Side-chain replacements in a minibinder against the short-chain dehydrogenase TIC 32

The starting design was a 92-residue minibinder that laid the face of a beta sheet and part of one helix against its target, the chloroplastic short-chain dehydrogenase TIC 32 from Euphyllophyta. All structures and binding outcomes here are computed predictions, with no affinity measurements behind them.

Target sequence: MVWPFARAHTSSGFNSRSTAEDVTDGIDASKLTAIVTGASSGVGAETARVLVKRGAHVIMAVRNVSAGEEVKRRILKETNNARVHVLQLDLSSLDSVGNFVNEFEALNLPLNILVNNAGVMACSYELSTDGIELQFATNHIGHFLLTNLLLDNMKRTAQESGNEGRIVNVSSTAHYITYSGGIRFTAINEKSGYNSWLAYGQSKLSNILHAKELTRRFQGAATQCFVALHPSLKDVSGKYFVDSNEAKPSAQAEDPLLAKRLWEFSDDLISKRCGQKE

Starting binder sequence: MSRLDRMNIKMIEDEDGVMLLLIEDEDGELHVFMAVVMEDGTMEAMDVTLSDNEDDVEHANEDLEDIDEIEASELDEDLRELLEEYFEELDQ

The predicted pose of the binder on its target:
Amino acid sequence: MVWPFARAHTSSGFNSRSTAEDVTDGIDASKLTAIVTGASSGVGAETARVLVKRGAHVIMAVRNVSAGEEVKRRILKETNNARVHVLQLDLSSLDSVGNFVNEFEALNLPLNILVNNAGVMACSYELSTDGIELQFATNHIGHFLLTNLLLDNMKRTAQESGNEGRIVNVSSTAHYITYSGGIRFTAINEKSGYNSWLAYGQSKLSNILHAKELTRRFQGAATQCFVALHPSLKDVSGKYFVDSNEAKPSAQAEDPLLAKRLWEFSDDLISKRCGQKE
Amino acid sequence: MSRLDRMNIKMIEDEDGVMLLLIEDEDGELHVFMAVVMEDGTMEAMDVTLSDNEDDVEHANEDLEDIDEIEASELDEDLRELLEEYFEELDQ
Repeated sequence: MVWPFARAHTSSGFNSRSTAEDVTDGIDASKLTAIVTGASSGVGAETARVLVKRGAHVIMAVRNVSAGEEVKRRILKETNNARVHVLQLDLSSLDSVGNFVNEFEALNLPLNILVNNAGVMACSYELSTDGIELQFATNHIGHFLLTNLLLDNMKRTAQESGNEGRIVNVSSTAHYITYSGGIRFTAINEKSGYNSWLAYGQSKLSNILHAKELTRRFQGAATQCFVALHPSLKDVSGKYFVDSNEAKPSAQAEDPLLAKRLWEFSDDLISKRCGQKE
Repeated sequence: MSRLDRMNIKMIEDEDGVMLLLIEDEDGELHVFMAVVMEDGTMEAMDVTLSDNEDDVEHANEDLEDIDEIEASELDEDLRELLEEYFEELDQ
């Protein structure tokens, strides 16, 4: 399987015709339902706008609901009869992820597309409310749990519709630069040795490793629900460009043993923080 | 002609505007930077080469070997000024 390193959205300043609009031109997404995290600003908001313009039912998963409602209001002015919801999601909180999934499932909607776009970049050392280093918690663990909780819906949707499901993990060029060994598993939450940029790169490497391991675990019938990472909306619009050429990811991003270890580590990390409550 | 104009520069940029630069200076030393426009609109660049791990620089160089070099004049003006100041201070 070829892993295209196609990246992330520009935060703002799209030219007169955005890459997202170019790759979705002429596609009717009227039968598709999508969740977009980080949809209240930047590339997440643009992704949501384009999907809605192409007819998709879009769930904007946002930390700041007021900001999300403002984006929704602008989308509604542009697109008549748009189907768009704003739901609160704080990816730094495991409880918030669970609550979001419960709220989404209560809508009784199918799910074809999950865009894991939200993130924080290079912040000062901080632990989340679950005691997890904030960039790792927000950019990786929150999306990891969100994806796992939505997986059964996405499999069901793909089987019933015959349409392949898509999970897009948005990474960054920062994934090339991380702590020694890629992921500092034994010191993941330690303040000692924390560097805001290396922690950002670690989290973005984790986005790639997560998607690679997800693909390996769900090949066969389940693989039809998942297509490779980043930012290919191929069955919706074709693919995004990240630069004029697709860049290959780092050698660490291609390491299947690292991807497997990260998955098991992430699963265990969540289980230990949620296991006594359930 | 600035000192940066005599260096070999490779850059990739993602859709969030985060840039990774690999710069080979006049002495053949490799430098890795991340650069981004901050929330307040200022350009920030940071040398993120791990000081005690040459392997990370070699891995970045190998991962980017197929990327074409660019001219310093193609860089954002603020980024170019930051990098020129960085290399100037490095010599002191």

The interface was mostly nonpolar. Binder residues Val18, Met34, Val36 and Met46 covered a patch formed by target Met121, Ala174 and Trp197. Binder Ile12, Leu20, Val32, Val48 and Leu64 gathered around target Thr173, Tyr176 and Ile177, while the binder's Asp14 and Asp63 supplied hydrogen bonds. Each mutant was made from the running best and compared with it.

1. Binder Asp63 to Glu was predicted to weaken binding greatly. In the first helix, the aspartate had rested against target Tyr176 and Ser250 and hydrogen-bonded to the backbone of target Ala251. The mutant could not be placed reliably on the target. Since the charge was unchanged, the extra length was the likely difficulty.

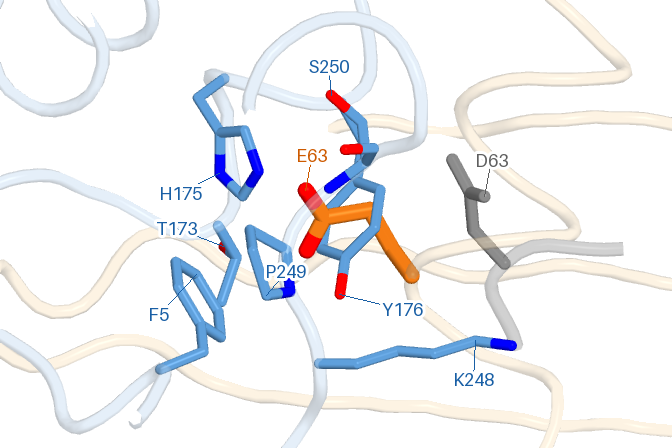
Asp63 to Glu, overlaid on the earlier pose, with the old side chain gray, the new one orange and target residues, including Tyr176 and Ser250, blue. The close-ups each come from a single predicted structure, whose polar contacts are dashed; only those that persist from model to model count as bonds in the text.

2. With binder Asp16 to Gln, the modelled interface improved, and this mutant became the running best. The loop aspartate had only grazed target Val43, whereas glutamine hydrogen-bonded to the backbone of target Ser171. Its longer, neutral side chain plausibly reached a partner that aspartate could not. Binder Asp14 also gained a hydrogen bond to target Thr173, and binder Asp56 met target Ile177.

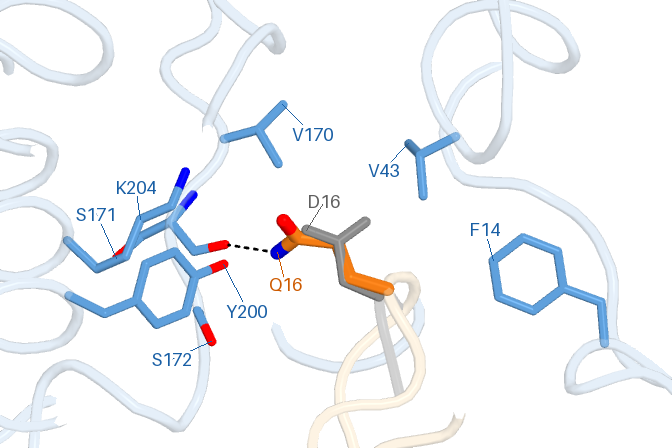
Asp16 to Gln, with target Val43, Ser171 and Ser172.

3. Binder Leu50 to Met was predicted to be harmless but brought no gain, so leucine stayed. Neither side chain made lasting contact with the target from this loop. The pose shifted and binder Asp56 drew away from target Ile177, at no evident cost.

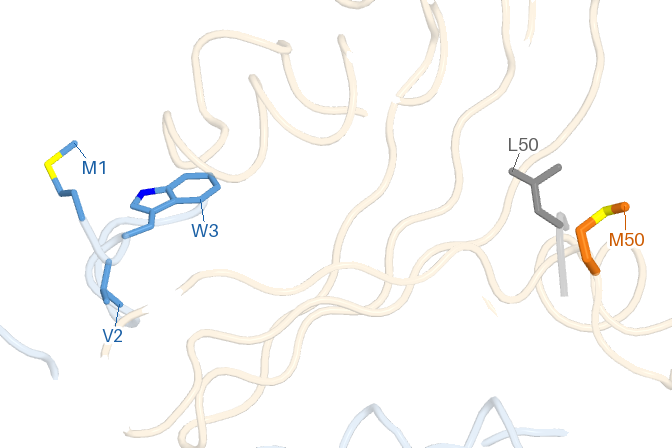
Leu50 to Met, with target Met1, Val2 and Trp3.

4. Binder Asp56 to Val and Asp78 to Ser were together predicted to strengthen binding, and both were carried forward. In the first helix, Asp56 had touched target Ile177 and Thr178 and hydrogen-bonded to the latter's backbone. Valine, in a shifted pose, kept only the Ile177 contact, and may have suited that nonpolar neighbour better than a carboxylate did. Position 78, in the binder's second helix, had no stable contact before or after, but neither replacement was tested alone, so the credit could not be assigned.

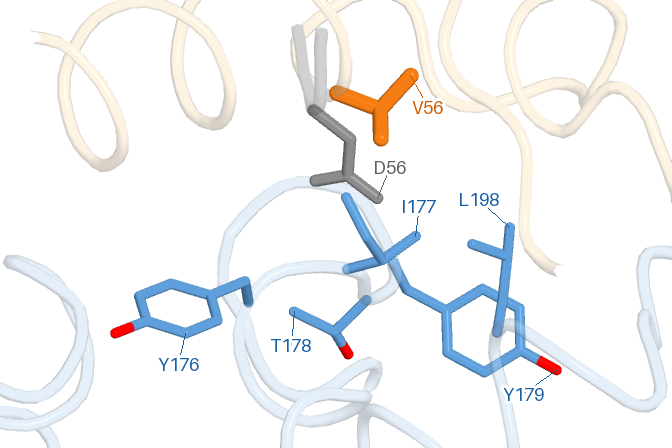
Asp56 to Val, with target Tyr176, Ile177 and Thr178.

5. Binder Asp14 to Thr was predicted to be very harmful and was dropped. From the first strand, aspartate had hydrogen-bonded to target Ser172 and to both the side chain and backbone of target Thr173. With threonine, no dependable binding pose emerged. A branched, neutral side chain probably could not stand in for a carboxylate accepting bonds from these clustered donors.

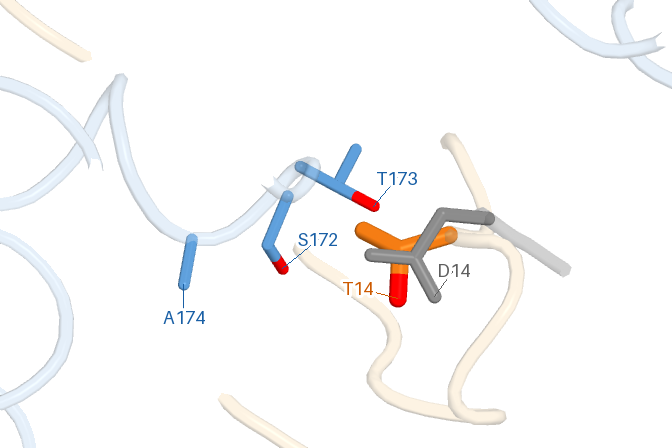
Asp14 to Thr, overlaid on the earlier pose, with target Ser172, Thr173 and Ala174.

6. Binder Glu13 to Asp with Val18 to Leu left predicted binding about the same, and neither was kept. Glu13 had skimmed target Thr173 and Asp243, and its replacement sat near the like charge of Asp243. On the second strand, Leu18 met target Ala174 and Trp197, giving up valine's contact with target Met121 and its backbone hydrogen bond to target Thr173. As the pose moved, binder Val36 left target Trp197, and binder Asn53 left target Thr178 and Ser180. Gains and losses may have cancelled.

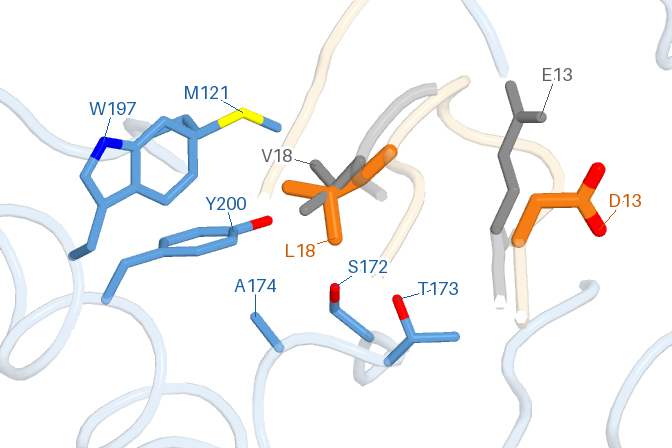
Val18 to Leu and Glu13 to Asp, with target Met121, Thr173, Ala174 and Trp197.

7. Binder Asp63 to Ala was predicted to be helpful and joined the running best. Alanine stayed against target Tyr176 but gave up target Ser250 and the hydrogen bond to target Ala251. The binder resettled: its His59 bonded to the backbone of target Tyr176, its Glu62 met target Ser250, and its Val18 reached target Trp197. In exchange, binder Ile12 and Leu20 left target Tyr176, and binder Val32 left target Ile177. A small, uncharged residue may have let the helix sit more comfortably beside the tyrosine ring.

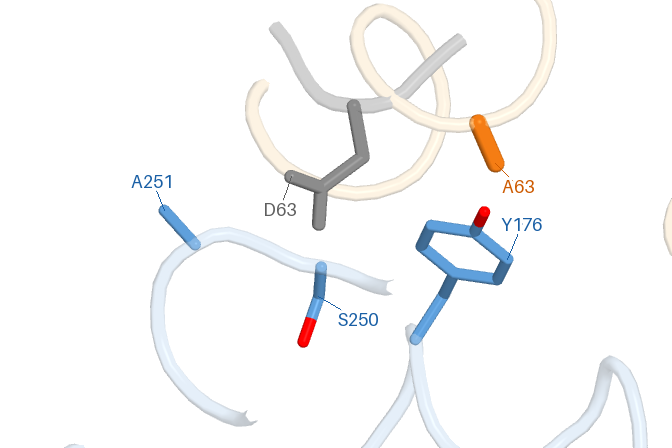
Asp63 to Ala, with target Tyr176, Ser250 and Ala251.

8. Binder Val36 to Gly improved the modelled interface and was carried forward. On the third strand, valine had lain against target Met121 and Trp197, which glycine hardly reached. In the adjusted pose, binder Met38 met target Met121 and binder Glu15 hydrogen-bonded to target His230. Binder Val18, Val48 and His59 lost their respective links to target Trp197, Ile177 and Tyr176. Glycine usually destabilizes a strand, but removing bulk here perhaps allowed a better overall fit.

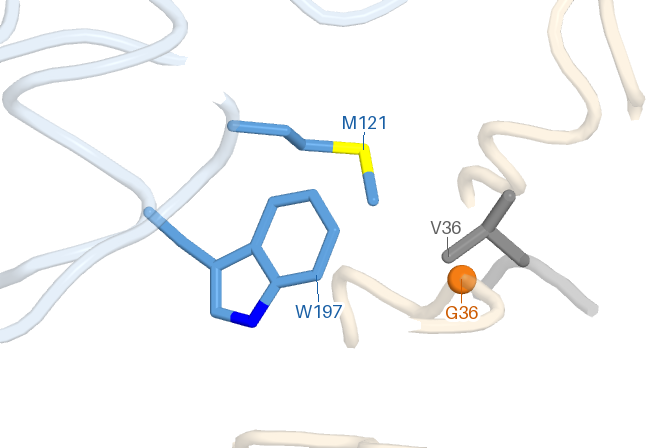
Val36 to Gly, with target Met121 and Trp197.

9. Binder Ala35 to Gly made little predicted difference, and alanine remained. Both residues only brushed target Trp197, while binder Glu62 gained contact with target Tyr176. Adjacent side chains on a strand point to opposite faces, which may explain why position 35 behaved unlike position 36.

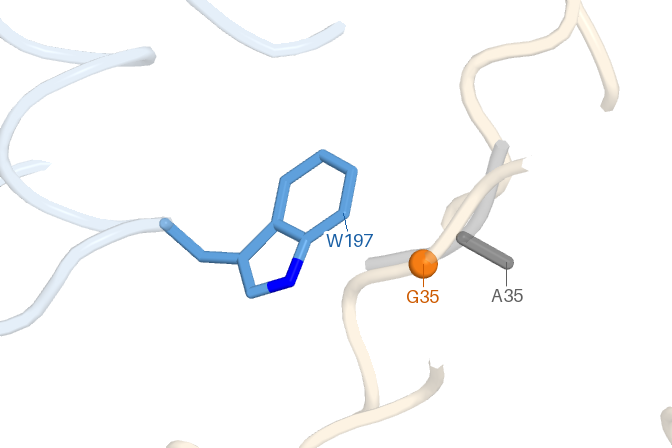
Ala35 to Gly, with target Trp197.

10. After binder Met11 to Trp, the modelled interface was neither better nor worse, and the running best stood. Neither residue held a steady target contact from the first strand, so the large ring apparently had nothing to cover. Binder Met38 and Glu62 picked up target Ala122 and Tyr176 respectively, while binder Glu15 lost its bond to target His230.

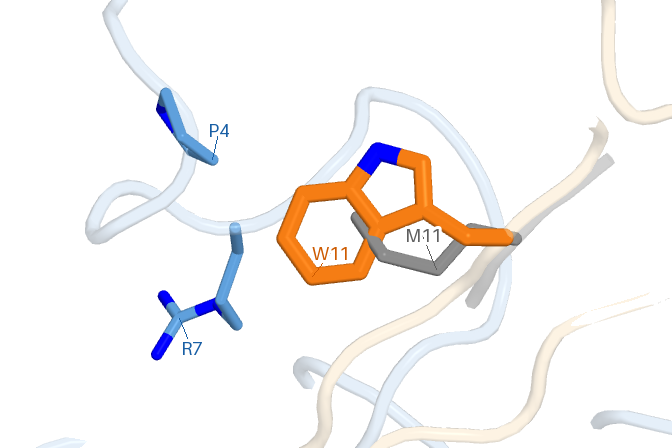
Met11 to Trp, with target Pro4 and Arg7.

11. Binder Glu44 to Pro was predicted to be harmless, though it was not adopted. This fourth-strand position lay at the fringe of target Trp197 before and after. Binder Glu39 gained a hydrogen bond to target Ser41, and binder Glu62 met target Tyr176. Proline often disrupts strands, and the contacts did not explain why it was tolerated.

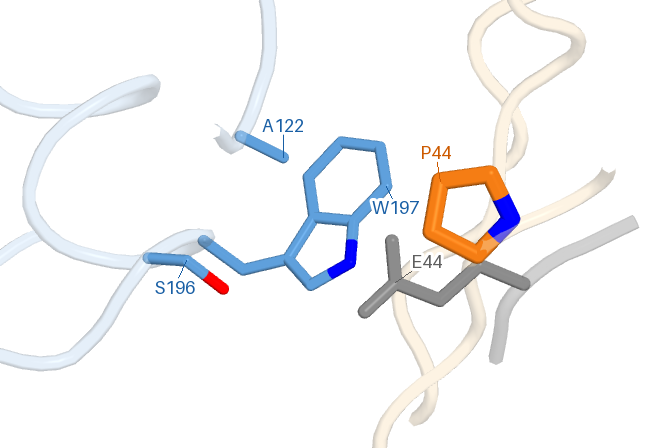
Glu44 to Pro, with target Ala122, Ser196 and Trp197.

12. Binder Ile12 to Phe left expected binding essentially unchanged, so isoleucine stayed. Both side chains leaned on target Thr173, suggesting that either nonpolar shape would serve. New links from binder His59 and Glu62 to target Tyr176 brought no clear benefit.

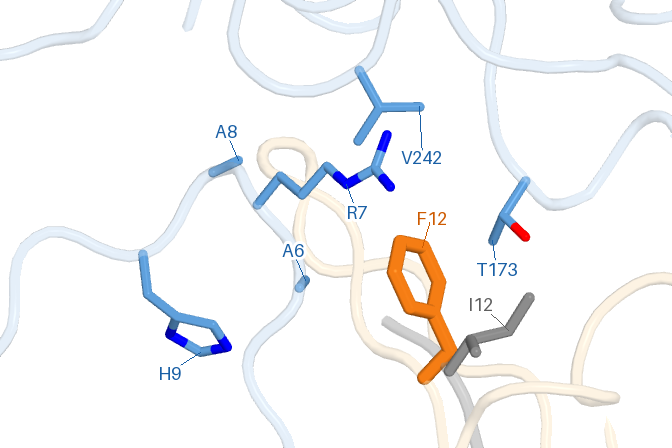
Ile12 to Phe, with target Thr173 and Val242.

13. With binder Ala63 to Glu and Glu69 to Phe, the modelled interface deteriorated sharply, and both were discarded. The pose shifted, although Glu63 still touched target Tyr176 and even hydrogen-bonded to it. Binder loop position 69 had no lasting contact in either form. The contacts alone did not account for the loss. The first mutant made Glu63 the likelier cause, but a contribution from Phe69 could not be excluded.

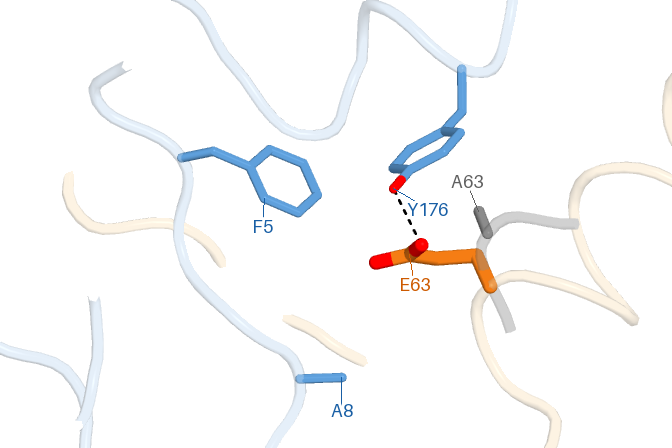
Ala63 to Glu, with target Phe5, Ala8 and Tyr176.

14. Binder Val56 to Phe was predicted to weaken binding severely, and valine was retained. By this stage valine only grazed target Ile177, whereas phenylalanine pressed against target Trp3, Tyr176 and Ile177. The binder moved, and its Glu15, Val18 and Met38 gained contacts. However, its Ile12 left target Thr173, its Leu20 left target Ile177, and its Gln16 lost the bond to target Ser171. The bulky ring seemed to win local contact by displacing more useful interactions.

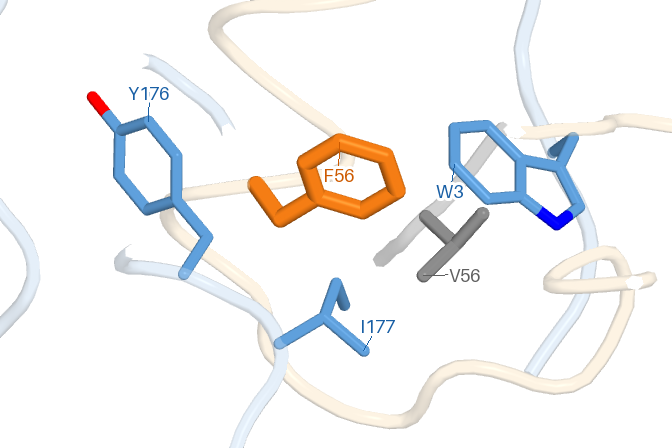
Val56 to Phe, with the old binder overlaid on the new pose, beside target Trp3, Tyr176 and Ile177.

15. Binder Glu13 to Asp, now made alone, had no appreciable effect on predicted binding and was not kept. Either acid made only glancing contact with target Thr173. Binder Glu15 again lost its hydrogen bond to target His230 without penalty, suggesting that this bond was dispensable.

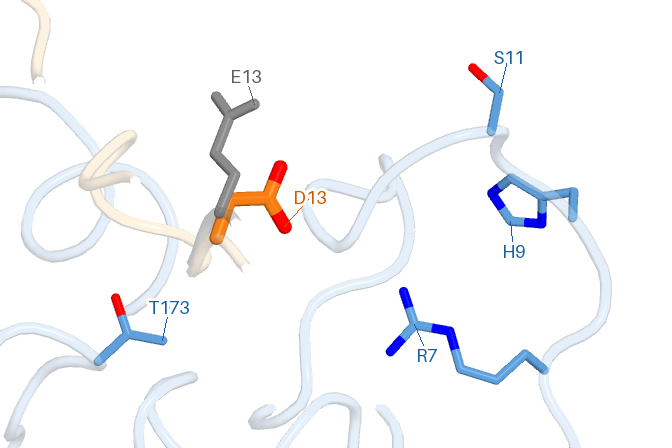
Glu13 to Asp, with target Arg7, His9, Ser11 and Thr173.

The best design overall was the eighth mutant, carrying Asp16 to Gln, Val36 to Gly, Asp56 to Val, Asp63 to Ala and Asp78 to Ser. It was predicted to bind far better than the starting design, and its interface was modelled with confidence.

Final binder sequence: MSRLDRMNIKMIEDEQGVMLLLIEDEDGELHVFMAGVMEDGTMEAMDVTLSDNEDVVEHANEALEDIDEIEASELDESLRELLEEYFEELDQ

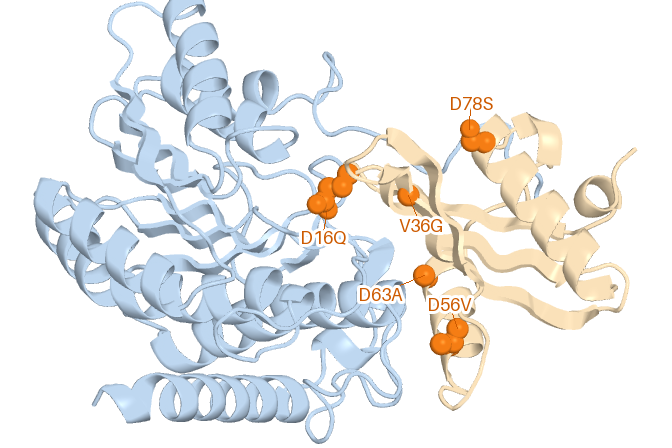
The final complex, with the target pale blue, the binder pale orange and the side chains that differ from the start as orange spheres.

Against this target, the predictions favored a nonpolar sheet face with well-placed polar anchors. Binder Met34, Met38 and Met46 surrounded target Trp197, while binder Ile12, Val18 and Leu20 met target Thr173, Tyr200 and Ile177 respectively. The preferred anchors were aspartate at binder position 14 and glutamine at 16, bonding to the target stretch from Ser171 to Thr173. Binder Asn53, never varied, also bonded to the backbone of target Thr178.

Elsewhere on the binder, the predictions favored small, uncharged residues: glycine at 36, alanine at 63 and, less certainly, valine at 56. They argued against threonine at 14, glutamate at 63 and a bulky ring at 56, and showed little to gain from the replacements tried at peripheral positions 11, 13, 35, 44 and 50.